Designing an antibody against a bacterial FeoA-like domain

Start with one phenylalanine, sitting next to a proline in a loop of our target, where both chains of the antibody reach it. The target is a bacterial ferrous iron transporter FeoA-like domain-containing protein, and this sequence may be just one domain of it.

Target: MQAINLTDLKHGKDAQILEISKTLPGVQEKLIAMGILPGKTISLLHSFPSYVFQIGHSRFAVDHEIASAISIKMLEI

Starting antibody Fv: VH: EVQLVESGGDLVKPGGSLKLSCAASRFTFSRSTMSWVRQTPDKRLEWVATITGGGDYTYYPDSVKGRFTISRDNAKNTLYLQMSSLRSEDTAMYYCARVAFDAMAYWGQGTSVTVSS VL: DVVMTQTPLSLPVSLGDQASISCRSSQSLLNEFGETNLHWYLQKPGQSPKVLMYKVSNRFSGVSDRFSGSGSGTDFTLKISRVEAEDLGVYFCSQAKNDTVTFGAGTKLELK

Backbone model:
């Protein structure tokens, strides 16, 4: 199965966060501080200019580089 | 070392059509949000179109919506802009850009489009 | 639409001067998620634009620390601590709030 990230998620679909890449300095720590964690269910609402996504009742906006660091697994049905 | 090379610019008459291409190399094109930005003769910059890496979502300002279509062929590492119903105000240098950090971070050298009677 | 107003339109300098370029937006660029997508670009003579700064104050990779960006809301500033010949050209700001991108008219940094 090919690895996918938040930028691959279709609008309105749910996925589970698997991991957050350490390739960008400080990104993992910032996402953790925002509550964006492995195991959370995430849905993507908008993809430009920023990636806008929802976890529970909270909405978040990140740039393309940060969205690419959020590894996901598609939720079946 | 991102490389972006635009082509297909030409002189066309009002109402005409033209398709621009942008050859991309030295980055993962299929994972990159790509845009077209134009610079008009008065040197102003105007965003024209954006497409997500997978090609699922496209975005346009009202000035070109319905007349311009951005597309991509990820197998060929090529971005396209199909322009139709061209007007004199579409005269510009057209740049291909790779989006990073929500900015137009990498730009090509441009291709010139002139719309004139 | 969000209108971006740059001042001055032309900024004559001597090498070694400090320079300050203003960008003002017609509405606040702070979004509900606490981010401000205000970016700066430099177009050197005969070249395509290049990104300098993203999200107000962050320098893009390879950009000299002589450049600094500041501001919030509707009022933003790019500063150059000591102008060098390689800094000459046209500076553009841009915004990416909501679902559009718009640019300022540019500020030409040129020798006296």
């Amino acid at each position: 199965m090919q690895a996918i990230n938040l930028t691959d998620l279709k609008h309105g679909k749910d996925a589970q966060i698997l991991e957050i890449s350490k390739t960008l300095p400080g990104v993992q720590e910032k996402l953790i501080a925002m509550g964006i964690l492995p195991g959370k269910t995430i849905s993507l609402l908008h993809s430009f200019p920023s990636y806008v996504f929802q976890i529970g009742h909270s909405r978040f906006a990140v740039d393309h580089e940060i969205a690419s660091a959020i590894s996901i697994k598609m939720l079946e049905i | 070392e991102v490389q972006l090379v635009e082509s297909g610019g030409d002189l066309v008459k009002p109402g005409g059509s033209l398709k621009l291409s942008c050859a991309a190399s030295r980055f993962t094109f299929s994972r990159s949000t790509m845009s077209w930005v134009r610079q008009t003769p008065d040197k102003r910059l105007e965003w024209v179109a954006t497409i997500t890496g997978g090609g699922d979502y496209t975005y346009y300002p009202d000035s070109v919506k319905g007349r311009f279509t951005i597309s991509r062929d990820n197998a060929k590492n090529t971005l396209y802009l199909q322009m139709s119903s061209l007007r004199s105000e579409d005269t510009a240098m057209y740049y291909c850009a790779r989006v990073a950090f929500d900015a137009m971070a990498y730009w090509g050298q441009g291709t010139s489009v002139t719309v004139s009677s | 639409d969000v209108v971006m107003t740059q001042t001055p339109l032309s900024l004559p300098v001597s090498l070694g001067d400090q320079a300050s370029i203003s960008c003002r937006s017609s509405q606040s660029l702070l979004n509900e998620f606490g981010e401000t997508n205000l970016h700066w670009y430099l177009q050197k003579p005969g070249q395509s634009p290049k990104v300098l700064m993203y999200k107000v104050s962050n320098r893009f990779s390879g950009v000299s620390d002589r450049f600094s960006g500041s501001g919030s809301g509707t009022d933003f500033t790019l500063k150059i601590s000591r102008v060098e010949a390689e800094d000459l050209g046209v500076y553009f700001c841009s915004q990416a709030k909501n679902d559009t991108v718009t640019f300022g008219a540019g500020t030409k940094l040129e020798l006296k």

Every structure and binding effect here is a computed estimate that only an experiment could confirm. Residues marked heavy or light belong to the antibody, numbered sequentially along each chain, and all others belong to the target.

Our phenylalanine is Phe48. At the start, heavy Trp47, Thr50 and Tyr59 and light Val101 gather against it. Around this center, heavy Arg31 pairs with the target's Asp8, light Lys55 pairs with Asp63, and light Phe33 lies across a patch of strands. Each round edits the best design so far, which we call the baseline.

Round 1. Think of heavy threonine 52 to leucine, in CDR-H2, as a neutral edit for predicted binding. The threonine only grazes the target's Ser47, so there is little contact to lose. The leucine variant cannot be placed on the target with confidence, however, so we cannot say what the larger side chain does. The baseline stays.

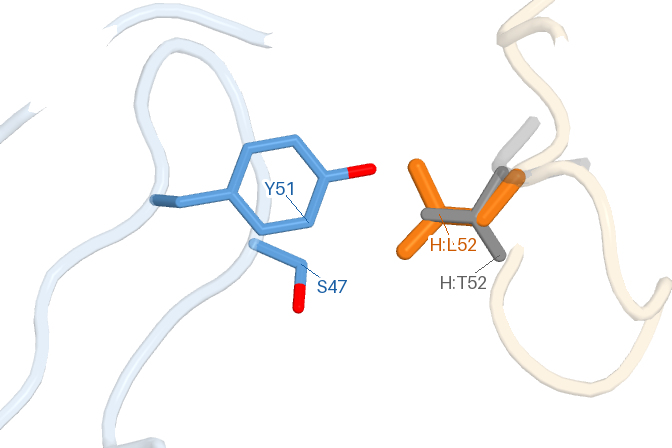
Heavy threonine 52 to leucine near target Ser47 and Tyr51, with the old side chain gray, the new one orange and target residues blue. Throughout, dashed lines are the polar contacts of just the one model drawn; the text follows the consensus of the predictions, so the two can differ.

Round 2. Once heavy tyrosine 57 to methionine is made in CDR-H2, the antibody is predicted to grip far more tightly. The tyrosine rests against the target's Lys10 and His11 and hydrogen bonds to the His11 backbone. Methionine keeps only the His11 packing, but heavy Asp56 now makes that backbone bond. Heavy Arg31 also gains packing against Asp8, and heavy Asp102 against Pro49, while light Asn37 loses its bond to Ser50. A flexible side chain may let the neighbors settle better than a rigid ring does. This becomes the baseline.

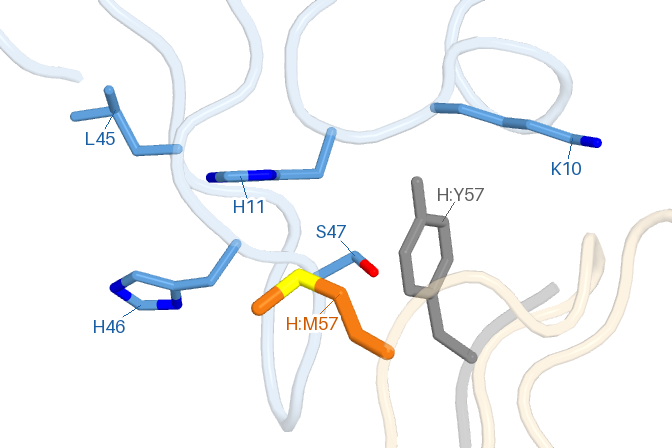
Heavy tyrosine 57 to methionine, with target Lys10, His11 and His46.

Round 3. Take heavy methionine 57 to tyrosine together with heavy alanine 100 to leucine, and there is reason to expect much weaker binding. The methionine lies against the target's His11, and the alanine, in CDR-H3, brushes His64 and Glu65. No reliable arrangement emerges for the variant. Undoing the previous gain could account for the drop, so the leucine's part is unknown. We keep neither edit.

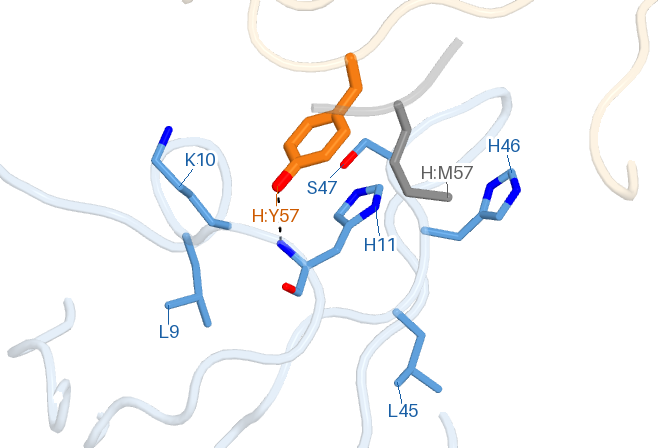
Heavy methionine 57 to tyrosine, with target Lys10, His11 and Ser47.

Round 4. The model says heavy aspartate 102 to alanine weakens the interface. This CDR-H3 aspartate fits against the target's Pro49, Ser50 and Asp63 and hydrogen bonds to Ser50. Alanine has no polar tip and retains only Pro49, which probably explains the cost. Light Glu35 also ends up near Asp63, putting two negative charges close together. The aspartate stays.

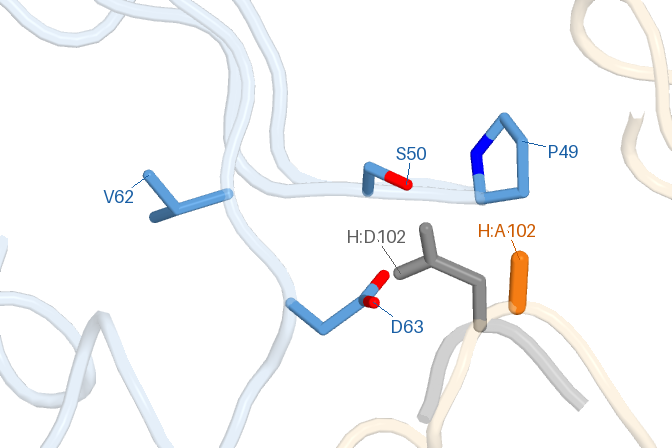
Heavy aspartate 102 to alanine, with target Pro49, Ser50 and Asp63.

Round 5. Predicted binding after heavy glycine 54 to aspartate: sharply reduced. The CDR-H2 glycine just reaches the target's Lys10. You might expect an acid to suit a lysine, but the aspartate packs against it without forming a salt bridge, and heavy Met104 loses contact with Phe48. Perhaps this loop needs glycine's small size or backbone freedom. We keep the glycine.

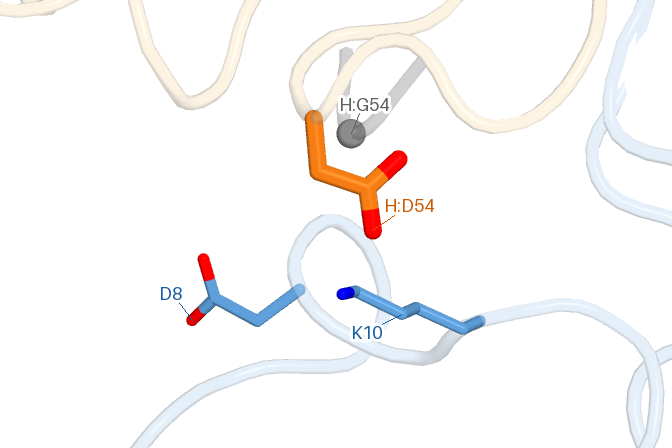
Heavy glycine 54 to aspartate, with target Asp8 and Lys10.

Round 6. With heavy arginine 31 to leucine and heavy glycine 54 to leucine, the antibody is expected to hold the target far less firmly. The arginine, in CDR-H1, packs and forms a salt bridge with the target's Asp8, bonds to the Ala3 backbone, and uses its own backbone to bond to His64. Leucine cannot supply the charge, and the second edit again puts bulk beside Lys10. The variant's placement is uncertain and either edit could be responsible. Both are dropped.

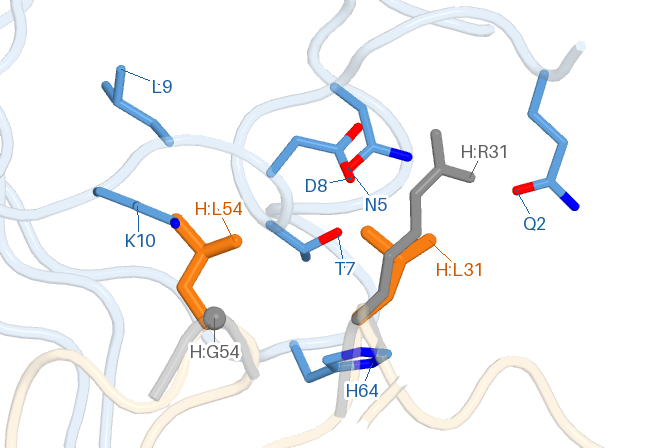
Heavy arginine 31 to leucine and heavy glycine 54 to leucine, laid onto the baseline's pose, with target Asp8, Lys10 and His64.

Round 7. Think of heavy serine 32 to methionine, paired with light asparagine 98 to tyrosine, as a large predicted downgrade. In CDR-H1, methionine turns a faint touch on the target's His64 into real packing. In CDR-L3, tyrosine stays as marginal to Phe48 and Pro49 as asparagine is. Meanwhile, heavy Asp102 loses its packing on Asp63, and heavy Met104 on Phe48. Added bulk may disturb the fit, though we cannot tell at which position. The baseline stands.

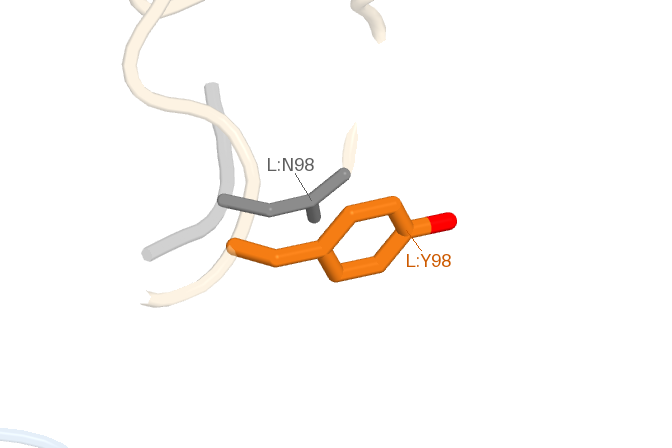
Light asparagine 98 to tyrosine, with no target residue close enough to be drawn.

Round 8. Once heavy serine 35 to glycine and heavy aspartate 56 to tyrosine are made, the modelled grip is much looser. The serine, in CDR-H1, hardly meets the target's Phe48. The aspartate, in CDR-H2, lies against Lys10 and bonds to the His11 backbone. Replacing that small acid with a ring is a plausible cause, but the edits come together and the variant has no dependable placement. Neither goes forward.

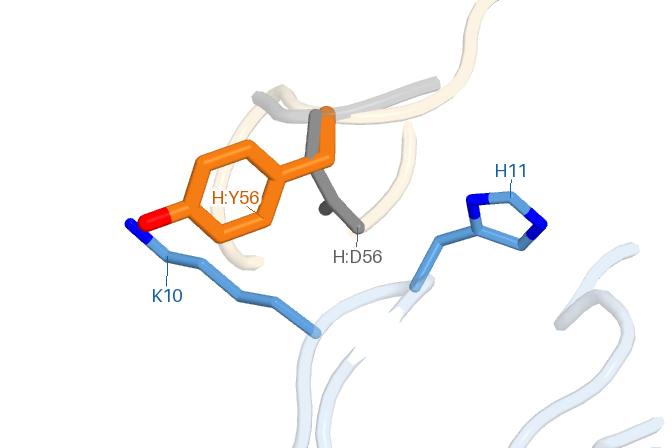
Heavy aspartate 56 to tyrosine, laid onto the baseline's pose, with target Lys10 and His11.

Round 9. For heavy threonine 33 to asparagine with heavy phenylalanine 101 to tyrosine, there is reason to expect stronger binding. In the baseline, the CDR-H1 threonine only skims the target's Ser47, Phe48 and Tyr51. Asparagine reaches farther with its amide and hydrogen bonds to the Ser47 backbone. In CDR-H3, tyrosine lies against Glu65 just as phenylalanine does. The gain comes even though heavy Trp47 and Met104 let go of Phe48. The new bond may help, but credit belongs to the pair, and both edits enter the baseline.

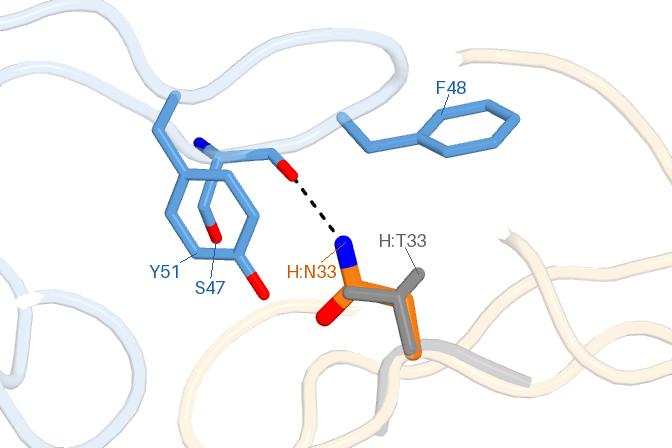
Heavy threonine 33 to asparagine, with target Ser47, Phe48 and Tyr51.

Round 10. The model says heavy serine 32 to tyrosine greatly weakens the interface. Like methionine earlier, the ring packs against the target's His64, which serine scarcely reaches, and this time heavy Val99 loses Phe48. Both bulky replacements appear in poorer designs, suggesting that filling this space costs a better fit elsewhere. Serine stays.

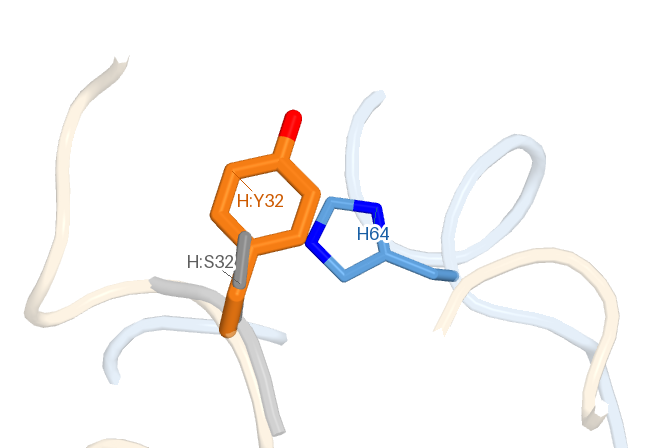
Heavy serine 32 to tyrosine, with target His64.

Round 11. Predicted binding after light glutamate 35 to isoleucine: improved. The CDR-L1 glutamate has no consistent partner on the target, whereas isoleucine packs against Ala61. The edit also removes a negative charge that came near Asp63 in round 4. Either the nonpolar contact or the loss of the acid could explain the gain. Isoleucine joins the baseline.

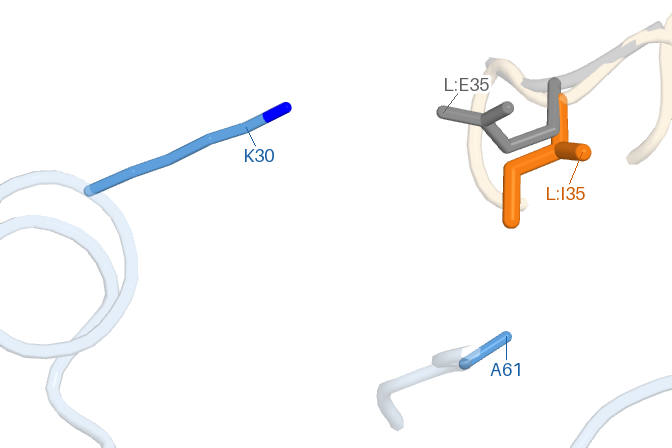
Light glutamate 35 to isoleucine, with target Lys30 and Ala61.

Round 12. With light asparagine 37 to leucine and light aspartate 99 to serine, the antibody is expected to hold on less firmly. In CDR-L1, leucine brushes the target's Pro49 and Ser50, as asparagine does, and also Asp63. In CDR-L3, serine keeps a faint contact with Pro49 but not Phe48. The clearer changes are indirect: heavy Asp102 loses its packing on Pro49, and light Ile35 on Ala61. We cannot assign those to either edit, and we keep neither.

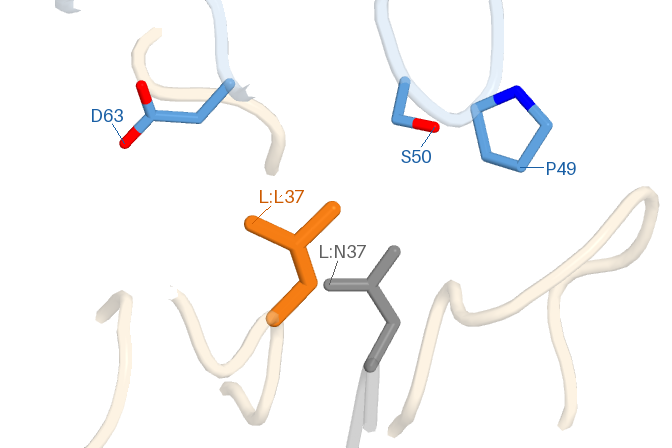
Light asparagine 37 to leucine, with target Pro49, Ser50 and Asp63.

Round 13. Think of heavy arginine 31 to tyrosine, together with light phenylalanine 33 to methionine, as a major downgrade in predicted binding. One edit removes the charge that pairs with the target's Asp8. The other removes the CDR-L1 ring spanning Val52, Arg59, Phe60 and Ala61. With both changed and no trustworthy structure for the complex, we cannot divide the cost. The baseline is unchanged.

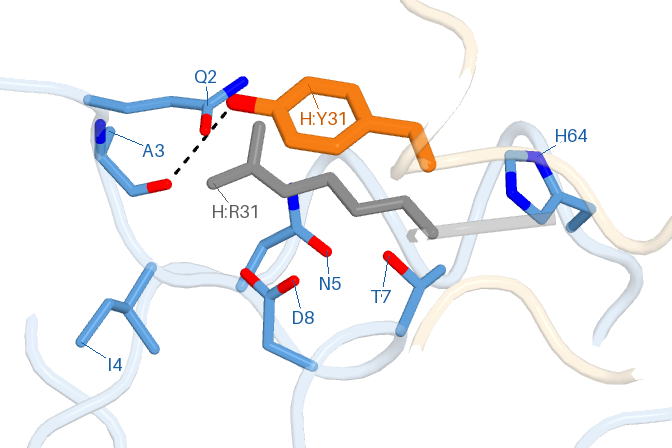
Heavy arginine 31 to tyrosine, with target Ala3, Asp8 and His64.

Round 14. Once light isoleucine 35 to valine is made, the predicted grip is about as tight as the baseline's. Valine is one carbon shorter and no longer makes steady contact with the target's Ala61. That hints that the gain in round 11 owes more to removing the glutamate than to touching Ala61. Isoleucine remains.

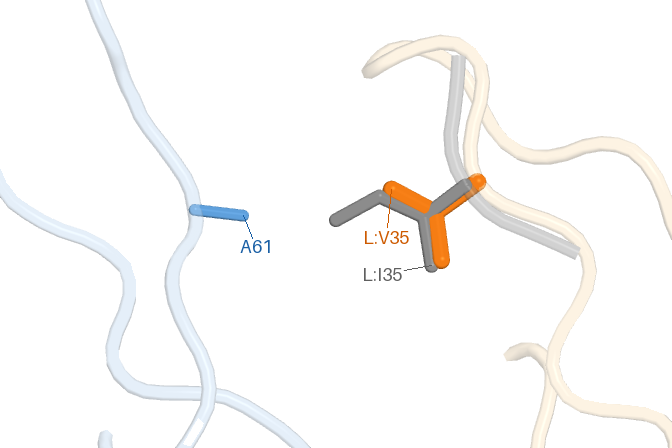
Light isoleucine 35 to valine, with target Ala61.

Round 15. Make heavy arginine 31 to tyrosine on its own, and there is reason to expect far weaker binding. Tyrosine still packs against the target's Asp8, and its backbone still bonds to His64. Gone are the salt bridge, the bond to the Ala3 backbone, and heavy Val99's contact with Phe48. Packing alone apparently cannot replace arginine's charged, hydrogen-bonding tip. This edit could by itself explain round 13, leaving the light methionine's effect open. Arginine stays.

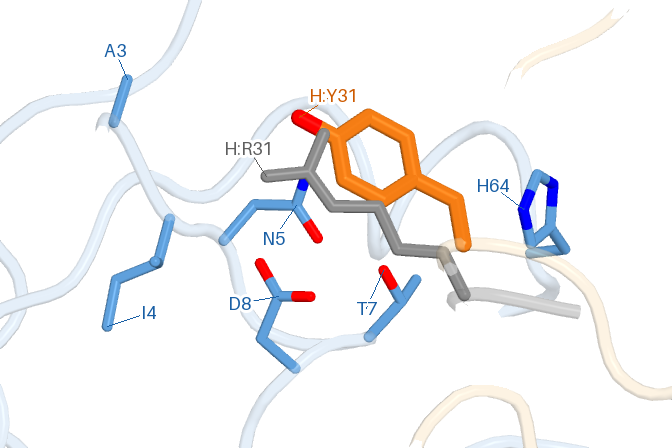
Heavy arginine 31 to tyrosine, with target Ala3, Asn5, Asp8 and His64.

Round 16. The model says light lysine 55 to tyrosine severely weakens the interface. This CDR-L2 lysine forms a salt bridge with the target's Asp63, which a neutral ring cannot do. The lost charge pair is the likely reason, although the variant's position is too uncertain to inspect. We keep the lysine.

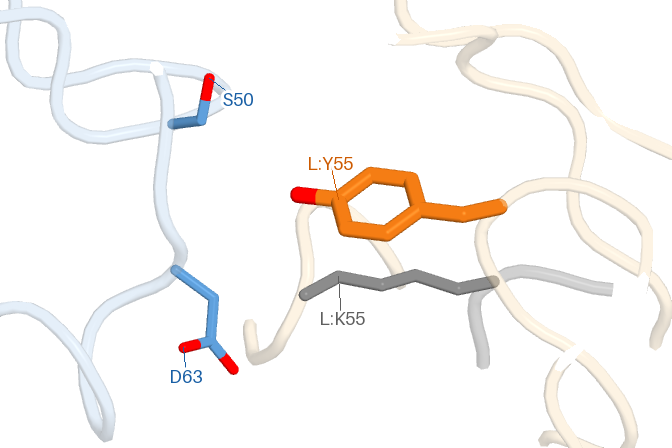
Light lysine 55 to tyrosine, with target Ser50 and Asp63.

The best design overall is the baseline from round 11, carrying heavy Asn33, Met57 and Tyr101 and light Ile35. It is predicted to bind far better than the start, with a confidently modelled interface.

Final antibody Fv: VH: EVQLVESGGDLVKPGGSLKLSCAASRFTFSRSNMSWVRQTPDKRLEWVATITGGGDMTYYPDSVKGRFTISRDNAKNTLYLQMSSLRSEDTAMYYCARVAYDAMAYWGQGTSVTVSS VL: DVVMTQTPLSLPVSLGDQASISCRSSQSLLNEFGITNLHWYLQKPGQSPKVLMYKVSNRFSGVSDRFSGSGSGTDFTLKISRVEAEDLGVYFCSQAKNDTVTFGAGTKLELK

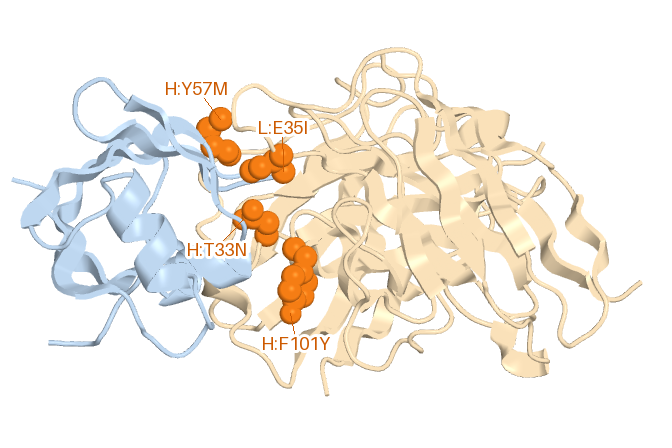
The whole final complex, with the target pale blue, the antibody pale orange and the side chains that differ from the start as orange spheres.

So what does this target want? The predictions favor positive partners for its aspartates: heavy Arg31 for Asp8 and light Lys55 for Asp63. They favor small polar side chains along its loops, with heavy Asp102 bonding to Ser50 and, on less direct evidence, heavy Asp56 and Asn33 bonding to the His11 and Ser47 backbones. Beside His11, flexible methionine is preferred to tyrosine at heavy 57. At light 35, either isoleucine or valine serves.

Other contacts in the final model are never tested by single edits. Heavy Thr50, Tyr59 and Val99 and light Val101 surround Phe48, light Ala96 meets Pro49, and heavy Tyr101 lies against Glu65. Light Phe33 covers the strand patch, while light Glu32 pairs with Arg59.

The predictions argue against trading either positive anchor for a neutral ring, enlarging heavy Ser32 or Gly54, or leaving an acid at light 35. On this surface, they favor matched charges and well-placed hydrogen bonds over added bulk.